Designing a minibinder against a DUF4154 protein

The binder covers a mostly helical surface on a DUF4154 domain-containing protein from Methylococcaceae, where nonpolar side chains lie among several arginines. The starting design, a 70-residue minibinder, rests its first two helices on this patch. All structures and binding effects described here are computed, and none has been measured.

Target sequence: MHTKQVLCFLAKTVMVLSMILQPSYALDQRELTIKAAYLFRFSLFAEWPETSLKSVDMVFCIAGDEKITQILKDVLKGRQRNQQAITVTKVKPKDDLSICHLLYIPQTSALTEHFLNAVQNRPILTVGESDVFLHQDGMIYLFKKDNRIRFAINQDAAQLANLNLRAQLLKLAEQP

Starting binder sequence: GLTPEERDSAELLIRLARYYAKQPGEENTEETFRNFARIFVDQFLPDKSEEEKEELVQKAVQVFRETKAQ

Predicted complex (target, then binder):
């Protein structure tokens, strides 16, 4: 009798813990969806050198785990930038990053500096969430303020990489 | 009228209504989608009136509801 009661109690405790963790997962997906919308908008207001646009697809490279990459794939599926299809792919610093038009480095990436060094001065639009991102020559820093996702721009870094950021985007940029 | 950026955001919200309606899990209720849609329009359509934002939210919720019933 006691062993069945103990097993029932333990199963009940595990179920409650599982329920507590589920809301955190849902919040992450919603936030990543907002960020995906921003990544797409940045691609509309950035201009790459003509030689970078000879590929068929606009390539968004994600320096995140498989879950982050899959959510961004799902949200961006079927969207086009200037009649180019958008391809979303996971990358590591040692991969061939020359295929990338945009590189997103989420705050969970421990390799922010390595990615930024690997793409320095190349026509790859960098978007990151590290609090020192702009000091490491990152181009677009995503941050939260007043329960909204906002962004700051390092226009000098973009210009050194031969990327032109349109005035409509610059006007919306804020200081962190 | 909508600016091109505002039109893009409105169209994206409609696409997201279909996307979330097809996803498994407790997060895919009409109530949770409505709350997300409100956050979305506040973020991407800040210059629209509260009435205009609510009209878009209701349209997106209707698309969610219709998609979930399929």
């Amino acid at each position: 009798m006691h062993t069945k009661q103990v097993l029932c109690f333990l199963a009940k405790t595990v179920m409650v813990l599982s329920m507590i963790l589920q809301p955190s997962y849902a919040l992450d997906q919603r936030e990543l969806t907002i960020k995906a919308a921003y990544l797409f908008r940045f691609s509309l207001f950035a201009e790459w050198p003509e030689t970078s646009l000879k590929s068929v697809d606009m390539v968004f490279c994600i320096a995140g785990d498989e879950k982050i990459t899959q959510i961004l794939k799902d949200v961006l599926k079927g969207r086009q930038r200037n009649q180019q299809a958008i391809t979303v792919t996971k990358v590591k610093p040692k991969d061939d990053l020359s295929i990338c038009h945009l590189l997103y480095i989420p705050q969970t990436s421990a390799l922010t500096e390595h990615f930024l060094n690997a793409v320095q001065n190349r026509p790859i639009l960098t978007v990151g969430e590290s609090d020192v991102f702009l000091h490491q020559d990152g181009m677009i820093y995503l941050f939260k303020k007043d329960n909204r996702i906002r962004f700051a721009i390092n226009q000098d870094a973009a210009q050194l990489a031969n990327l032109n950021l349109r005035a409509q985007l610059l006007k919306l940029a804020e200081q962190p | 009228g909508l600016t091109p950026e505002e039109r893009d955001s409105a169209e994206l919200l409609i696409r997201l209504a279909r996307y979330y309606a097809k996803q498994p899990g407790e997060e895919n209720t009409e109530e949770t989608f409505r709350n997300f849609a409100r956050i979305f329009v506040d973020q991407f359509l800040p210059d629209k009136s509260e009435e205009e934002k609510e009209e878009l939210v209701q349209k997106a919720v209707q698309v969610f509801r219709e998609t979930k019933a399929q």

What happens if we mutate Leu12 to Trp and Arg15 to Asp in the binder's first helix?

Prediction: Predicted affinity increases greatly. Leu12 touches target Ala37 and Arg79; Trp also reaches target Phe40 and Leu76 and hydrogen-bonds to the Val75 backbone. Asp15 replaces a positive charge near target Arg79 with a salt bridge. Either mutation could drive the gain, and both enter the running best.

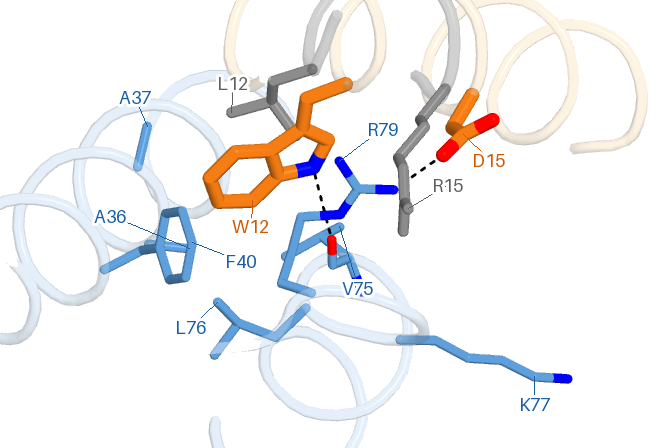
Leu12 to Trp and Arg15 to Asp, with old side chains gray, new ones orange, and target residues, including Phe40, Val75 and Arg79, blue. Throughout, dashed lines are the polar contacts of just the one model drawn; the text follows the consensus of the predictions, so the two can differ.

How about changing binder Glu5 to Arg and Phe40 to Pro?

Prediction: This is expected to hurt badly. Glu5 lies against target Phe45 and binder Phe40 against target Ile34, but the mutant has no reliable placement. Proline may disrupt the second helix, though the charge reversal could also matter.

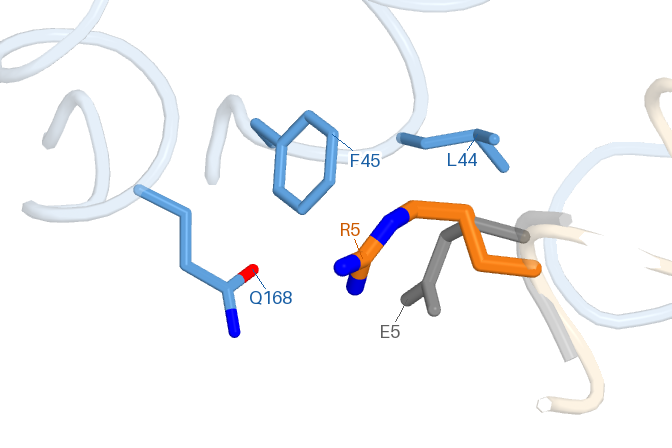
Glu5 to Arg, overlaid on the earlier pose, near target Leu44 and Phe45.

What does Phe36 to Thr do in the binder's second helix?

Prediction: Predicted affinity is lower. The ring spans target Arg30, Thr33 and Ile34, whereas Thr reaches only Arg30, probably leaving nonpolar surface uncovered.

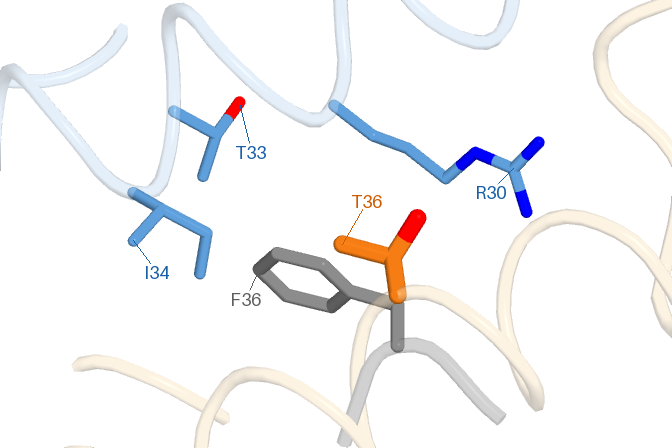
Phe36 to Thr beside target Arg30, Thr33 and Ile34.

Suppose we change binder Leu16 to Phe and Phe36 to Tyr?

Prediction: The design is expected to be a much weaker binder. Leu16 normally sits against target Thr33 and Val75, and Phe36 shares Thr33. Enlarging both may crowd this area, but the new contacts are uncertain.

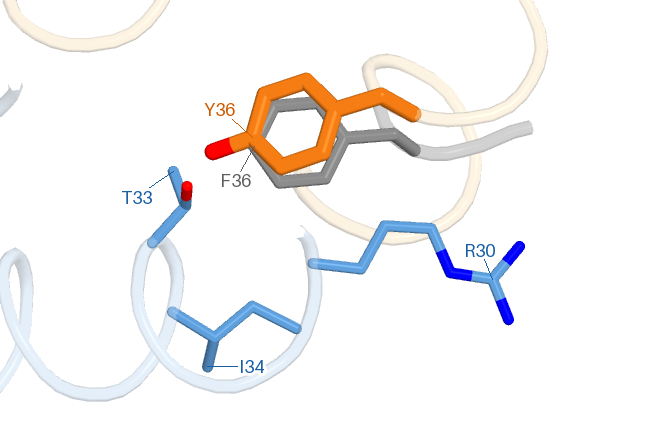
Phe36 to Tyr with target Arg30, Thr33 and Ile34.

How does Phe44 to Gln fare, farther along the binder's second helix?

Prediction: It is computed to be unfavorable. Phe44 contacts target Ile34, Ala37, Tyr38 and Arg41, and its backbone hydrogen-bonds to Arg41. Gln retains only Ala37, while binder Phe40 moves from target Ile34 to Ala37. A flexible amide seems a poor substitute for the ring.

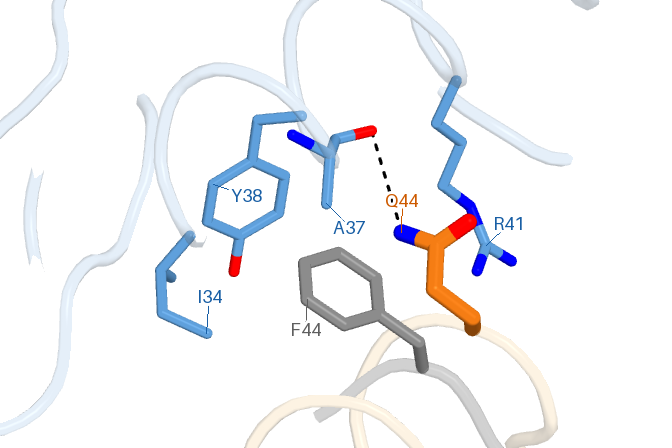
Phe44 to Gln among target Ile34, Ala37, Tyr38 and Arg41.

And binder Phe36 to Tyr by itself?

Prediction: Predicted affinity decreases sharply. The fit against target Arg30, Thr33 and Ile34 gives way to an uncertain pose. Only a hydroxyl is added, so the site may lack room or a hydrogen-bond partner for it.

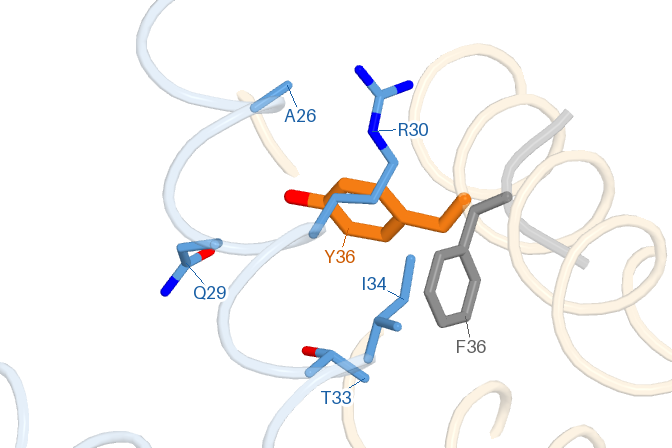
Phe36 to Tyr near target Gln29, Arg30, Thr33 and Ile34.

What if binder Phe36 to Trp comes with Gln43 to Leu?

Prediction: Predicted affinity is far lower, and no dependable complex emerges. Trp may be too bulky beside target Thr33 and Ile34, and Leu cannot make Gln43's hydrogen bond to target Tyr38. The effects cannot be separated.

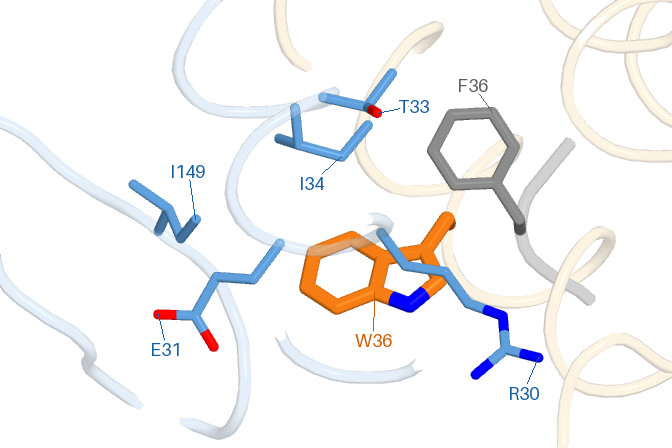
Phe36 to Trp beside target Arg30, Thr33 and Ile34.

What follows from reverting binder Trp12 to Leu while changing loop residue Asn28 to Tyr?

Prediction: The pair is computed to be strongly unfavorable. Leu lacks the ring NH suited to bonding with the target's Val75 backbone, while Asn28 only grazes target Arg30. The new arrangement is unresolved, and since the starting design docks with Leu12, the reversion may not be the whole explanation.

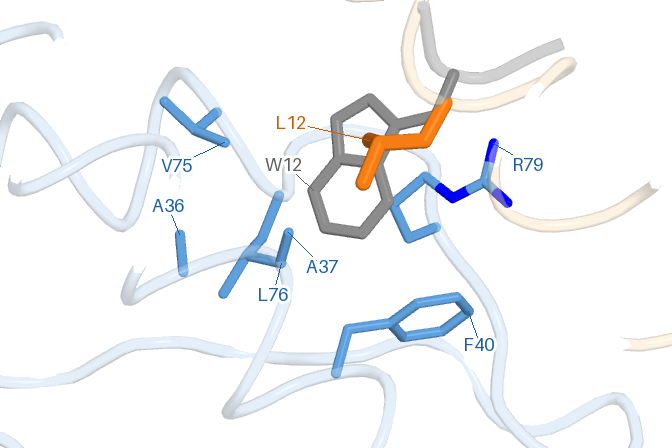
Trp12 to Leu with target Phe40, Val75, Leu76 and Arg79.

What would you expect from binder Trp12 to Phe plus Leu16 to Phe?

Prediction: These mutations are expected to hurt greatly, leaving the binder's position in doubt. Phe12 is aromatic but its ring cannot hydrogen-bond to target Val75, and Phe16 may fit poorly where Leu meets target Thr33 and Val75.

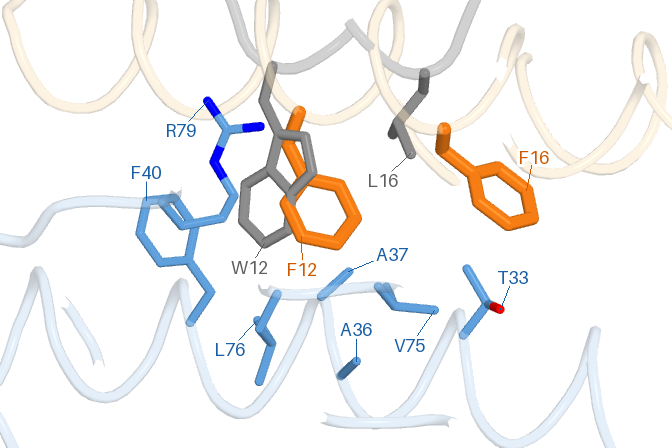
Trp12 to Phe and Leu16 to Phe near target Thr33, Phe40 and Val75.

How do binder Tyr20 to Glu and Phe36 to Tyr behave together?

Prediction: Predicted affinity decreases. Glu20, in the first helix, keeps Tyr's hydrogen bond to target Thr33 but loses the one to the Gln29 backbone. Tyr36 merely brushes target Arg30. The binder shifts, and its Trp12 loses target Leu76 and the Val75 hydrogen bond. The contacts do not clearly explain why this costs less than Tyr36 alone.

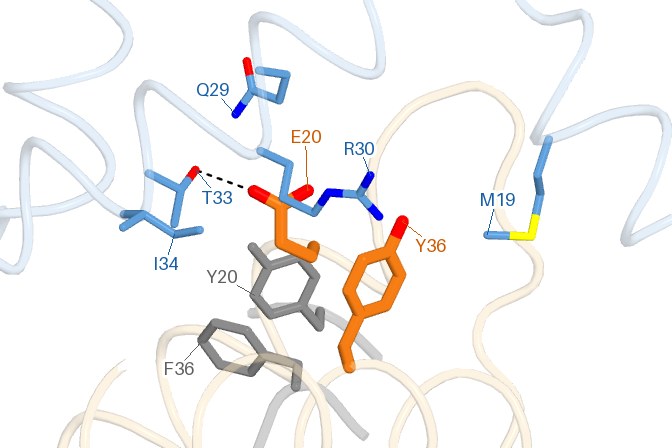
Tyr20 to Glu and Phe36 to Tyr with target Gln29, Arg30, Thr33 and Ile34.

What about binder Tyr20 to Trp?

Prediction: This is expected to be a far weaker binder. Trp rests against target Gln29 and Arg30 but makes neither of Tyr's hydrogen bonds, to the Gln29 backbone and Thr33, suggesting that the hydroxyl matters.

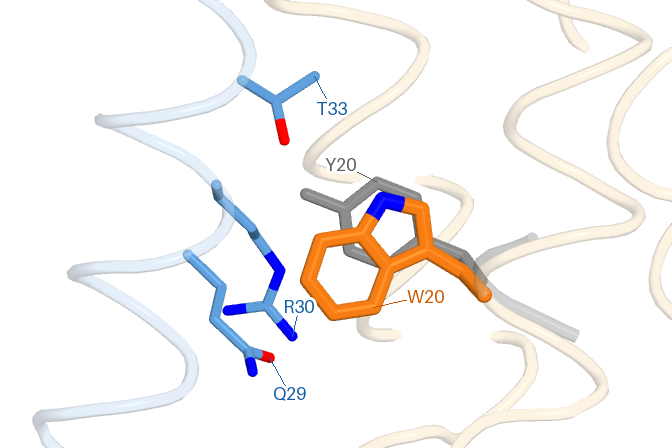
Tyr20 to Trp beside target Gln29, Arg30 and Thr33.

Suppose we add charges to the binder, with Leu16 to Glu and Gln23 to Lys?

Prediction: Predicted affinity is much lower, with no trustworthy pose. Loop residue Gln23 hardly reaches target Gln29, so the likelier cause is a charge where Leu16 meets target Thr33 and Val75, although neither mutation is tested alone.

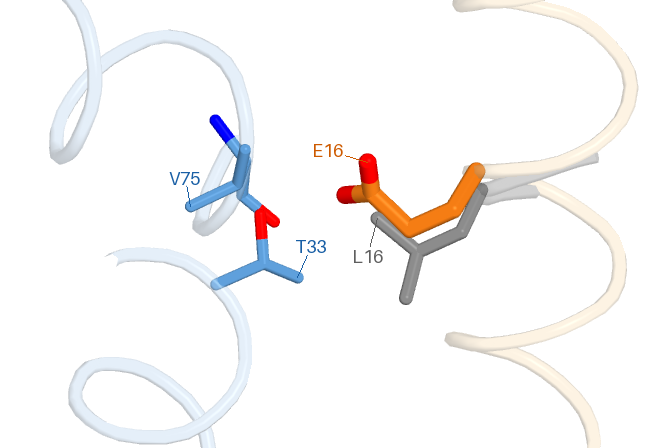
Leu16 to Glu, overlaid on the earlier pose, with target Thr33 and Val75.

Does Thr32 to Trp, in the binder's second helix, help or hurt?

Prediction: It is expected to hurt. Thr32 only skims target Arg30. Trp leans on that arginine, but binder Tyr20 loses contact with it, so the new ring may simply displace a useful interaction.

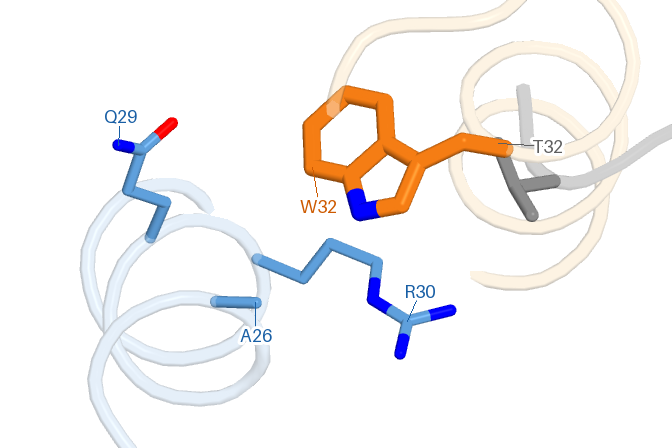
Thr32 to Trp near target Ala26, Gln29 and Arg30.

Does Ser9 to Tyr, in the binder's first helix, help or hurt?

Prediction: It is expected to help greatly. Ser9 has no consistent contact with the target. Tyr lies against target Ala37, Phe40 and Arg41 and hydrogen-bonds to the backbones of Ala37 and Arg41. It appears to fill unused space while satisfying its hydroxyl, and it joins Trp12 and Asp15 in the running best.

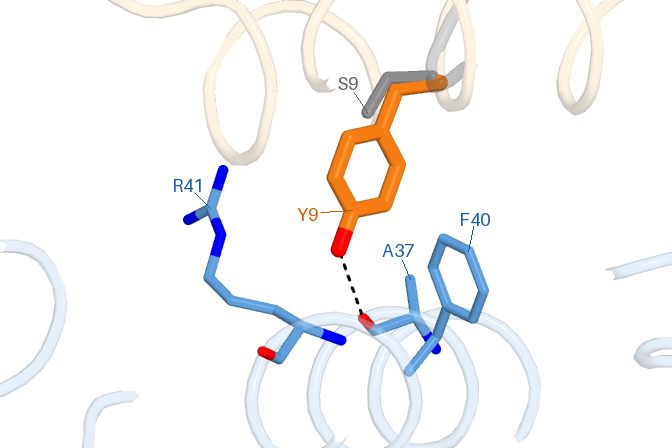
Ser9 to Tyr with target Ala37, Phe40 and Arg41.

What happens with binder Tyr19 to His and Phe40 to His?

Prediction: Predicted affinity decreases steeply. Tyr19 touches target Asp74 and Val75, hydrogen-bonding to Asp74, and binder Phe40 covers target Ile34. The mutant docks differently, with His19 at target Thr33 and Ile34 and His40 at Leu172. Smaller, more polar rings may be unable to hold the original arrangement.

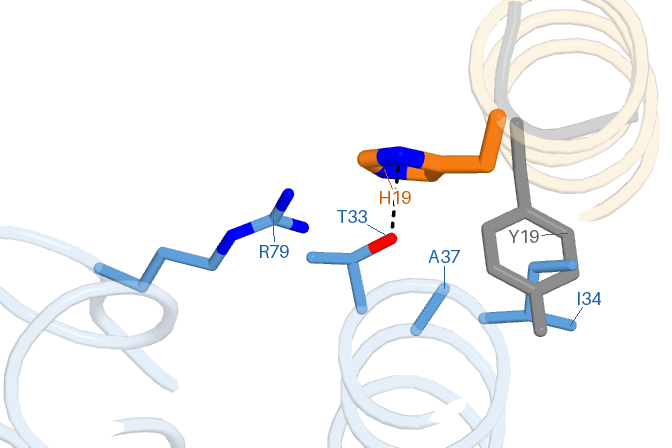
Tyr19 to His, with the old binder overlaid on the new pose, near target Thr33 and Ile34.

How does the binder respond to Phe44 to Trp?

Prediction: The mutation is computed to be highly unfavorable. Trp keeps target Ala37, Tyr38 and Arg41 but loses Ile34 and the hydrogen bond to Arg41. Binder Glu5, Asp8 and Tyr9 also lose contacts, suggesting that the larger ring nudges the first helix away.

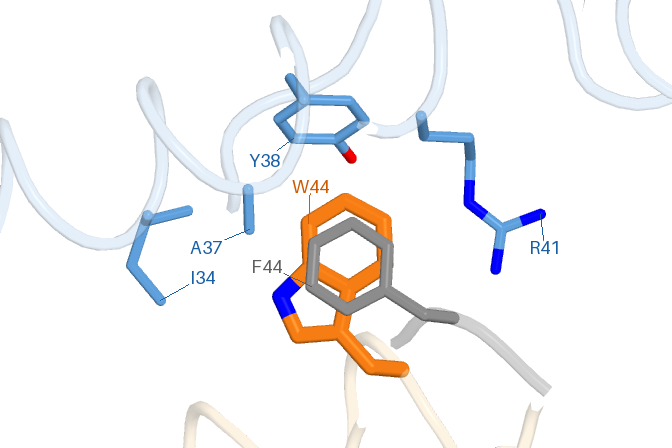
Phe44 to Trp among target Ile34, Ala37, Tyr38 and Arg41.

What does binder Tyr20 to Trp do now that Tyr9 is present?

Prediction: Predicted affinity is lower, though less drastically than before. Trp touches only target Arg30, again forfeiting the hydrogen bonds to Gln29 and Thr33. Binder Asn28 and Thr32 also lose theirs to target Arg30.

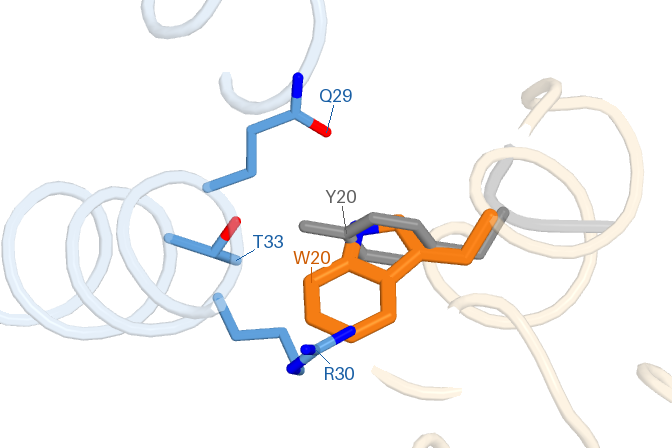
Tyr20 to Trp with target Gln29, Arg30 and Thr33.

The best design overall carries Ser9 to Tyr, Leu12 to Trp and Arg15 to Asp. Its interface is modelled with confidence, and its predicted affinity is far higher than the starting design's.

Final binder sequence: GLTPEERDYAEWLIDLARYYAKQPGEENTEETFRNFARIFVDQFLPDKSEEEKEELVQKAVQVFRETKAQ

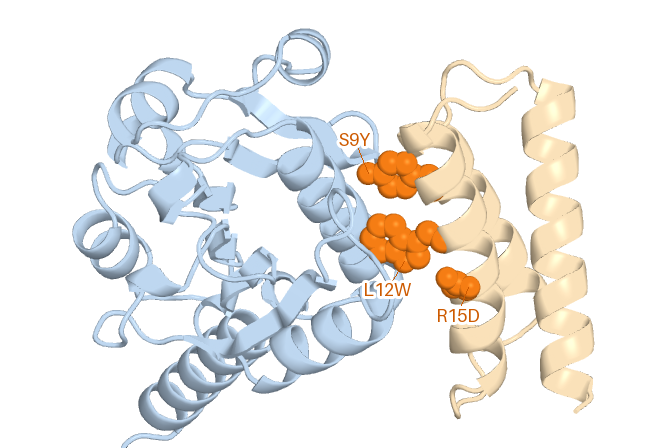
The final complex, with the target pale blue, the binder pale orange and the mutated side chains as orange spheres.

On the binder's first helix, the predictions favor aromatic residues that also hydrogen-bond: Tyr9 to the target backbone at Ala37 and Arg41, Trp12 to that of Val75, Tyr19 to target Asp74, and Tyr20 to target Gln29 and Thr33. They also favor keeping nonpolar Leu16 and an acidic residue at position 15 facing target Arg79, although Asp15's benefit is seen only alongside Trp12.

On the second helix, they favor Phe at positions 36 and 44, which surround target Ile34 together with binder Phe40. At both positions, the larger and the more polar replacements tried all lower predicted affinity. Trp is also best avoided at positions 20 and 32, and paired mutations caution against Phe or Glu at 16 and Pro or His at 40. Extra bulk appears to help where it fills open space and finds a hydrogen-bond partner without disturbing existing contacts.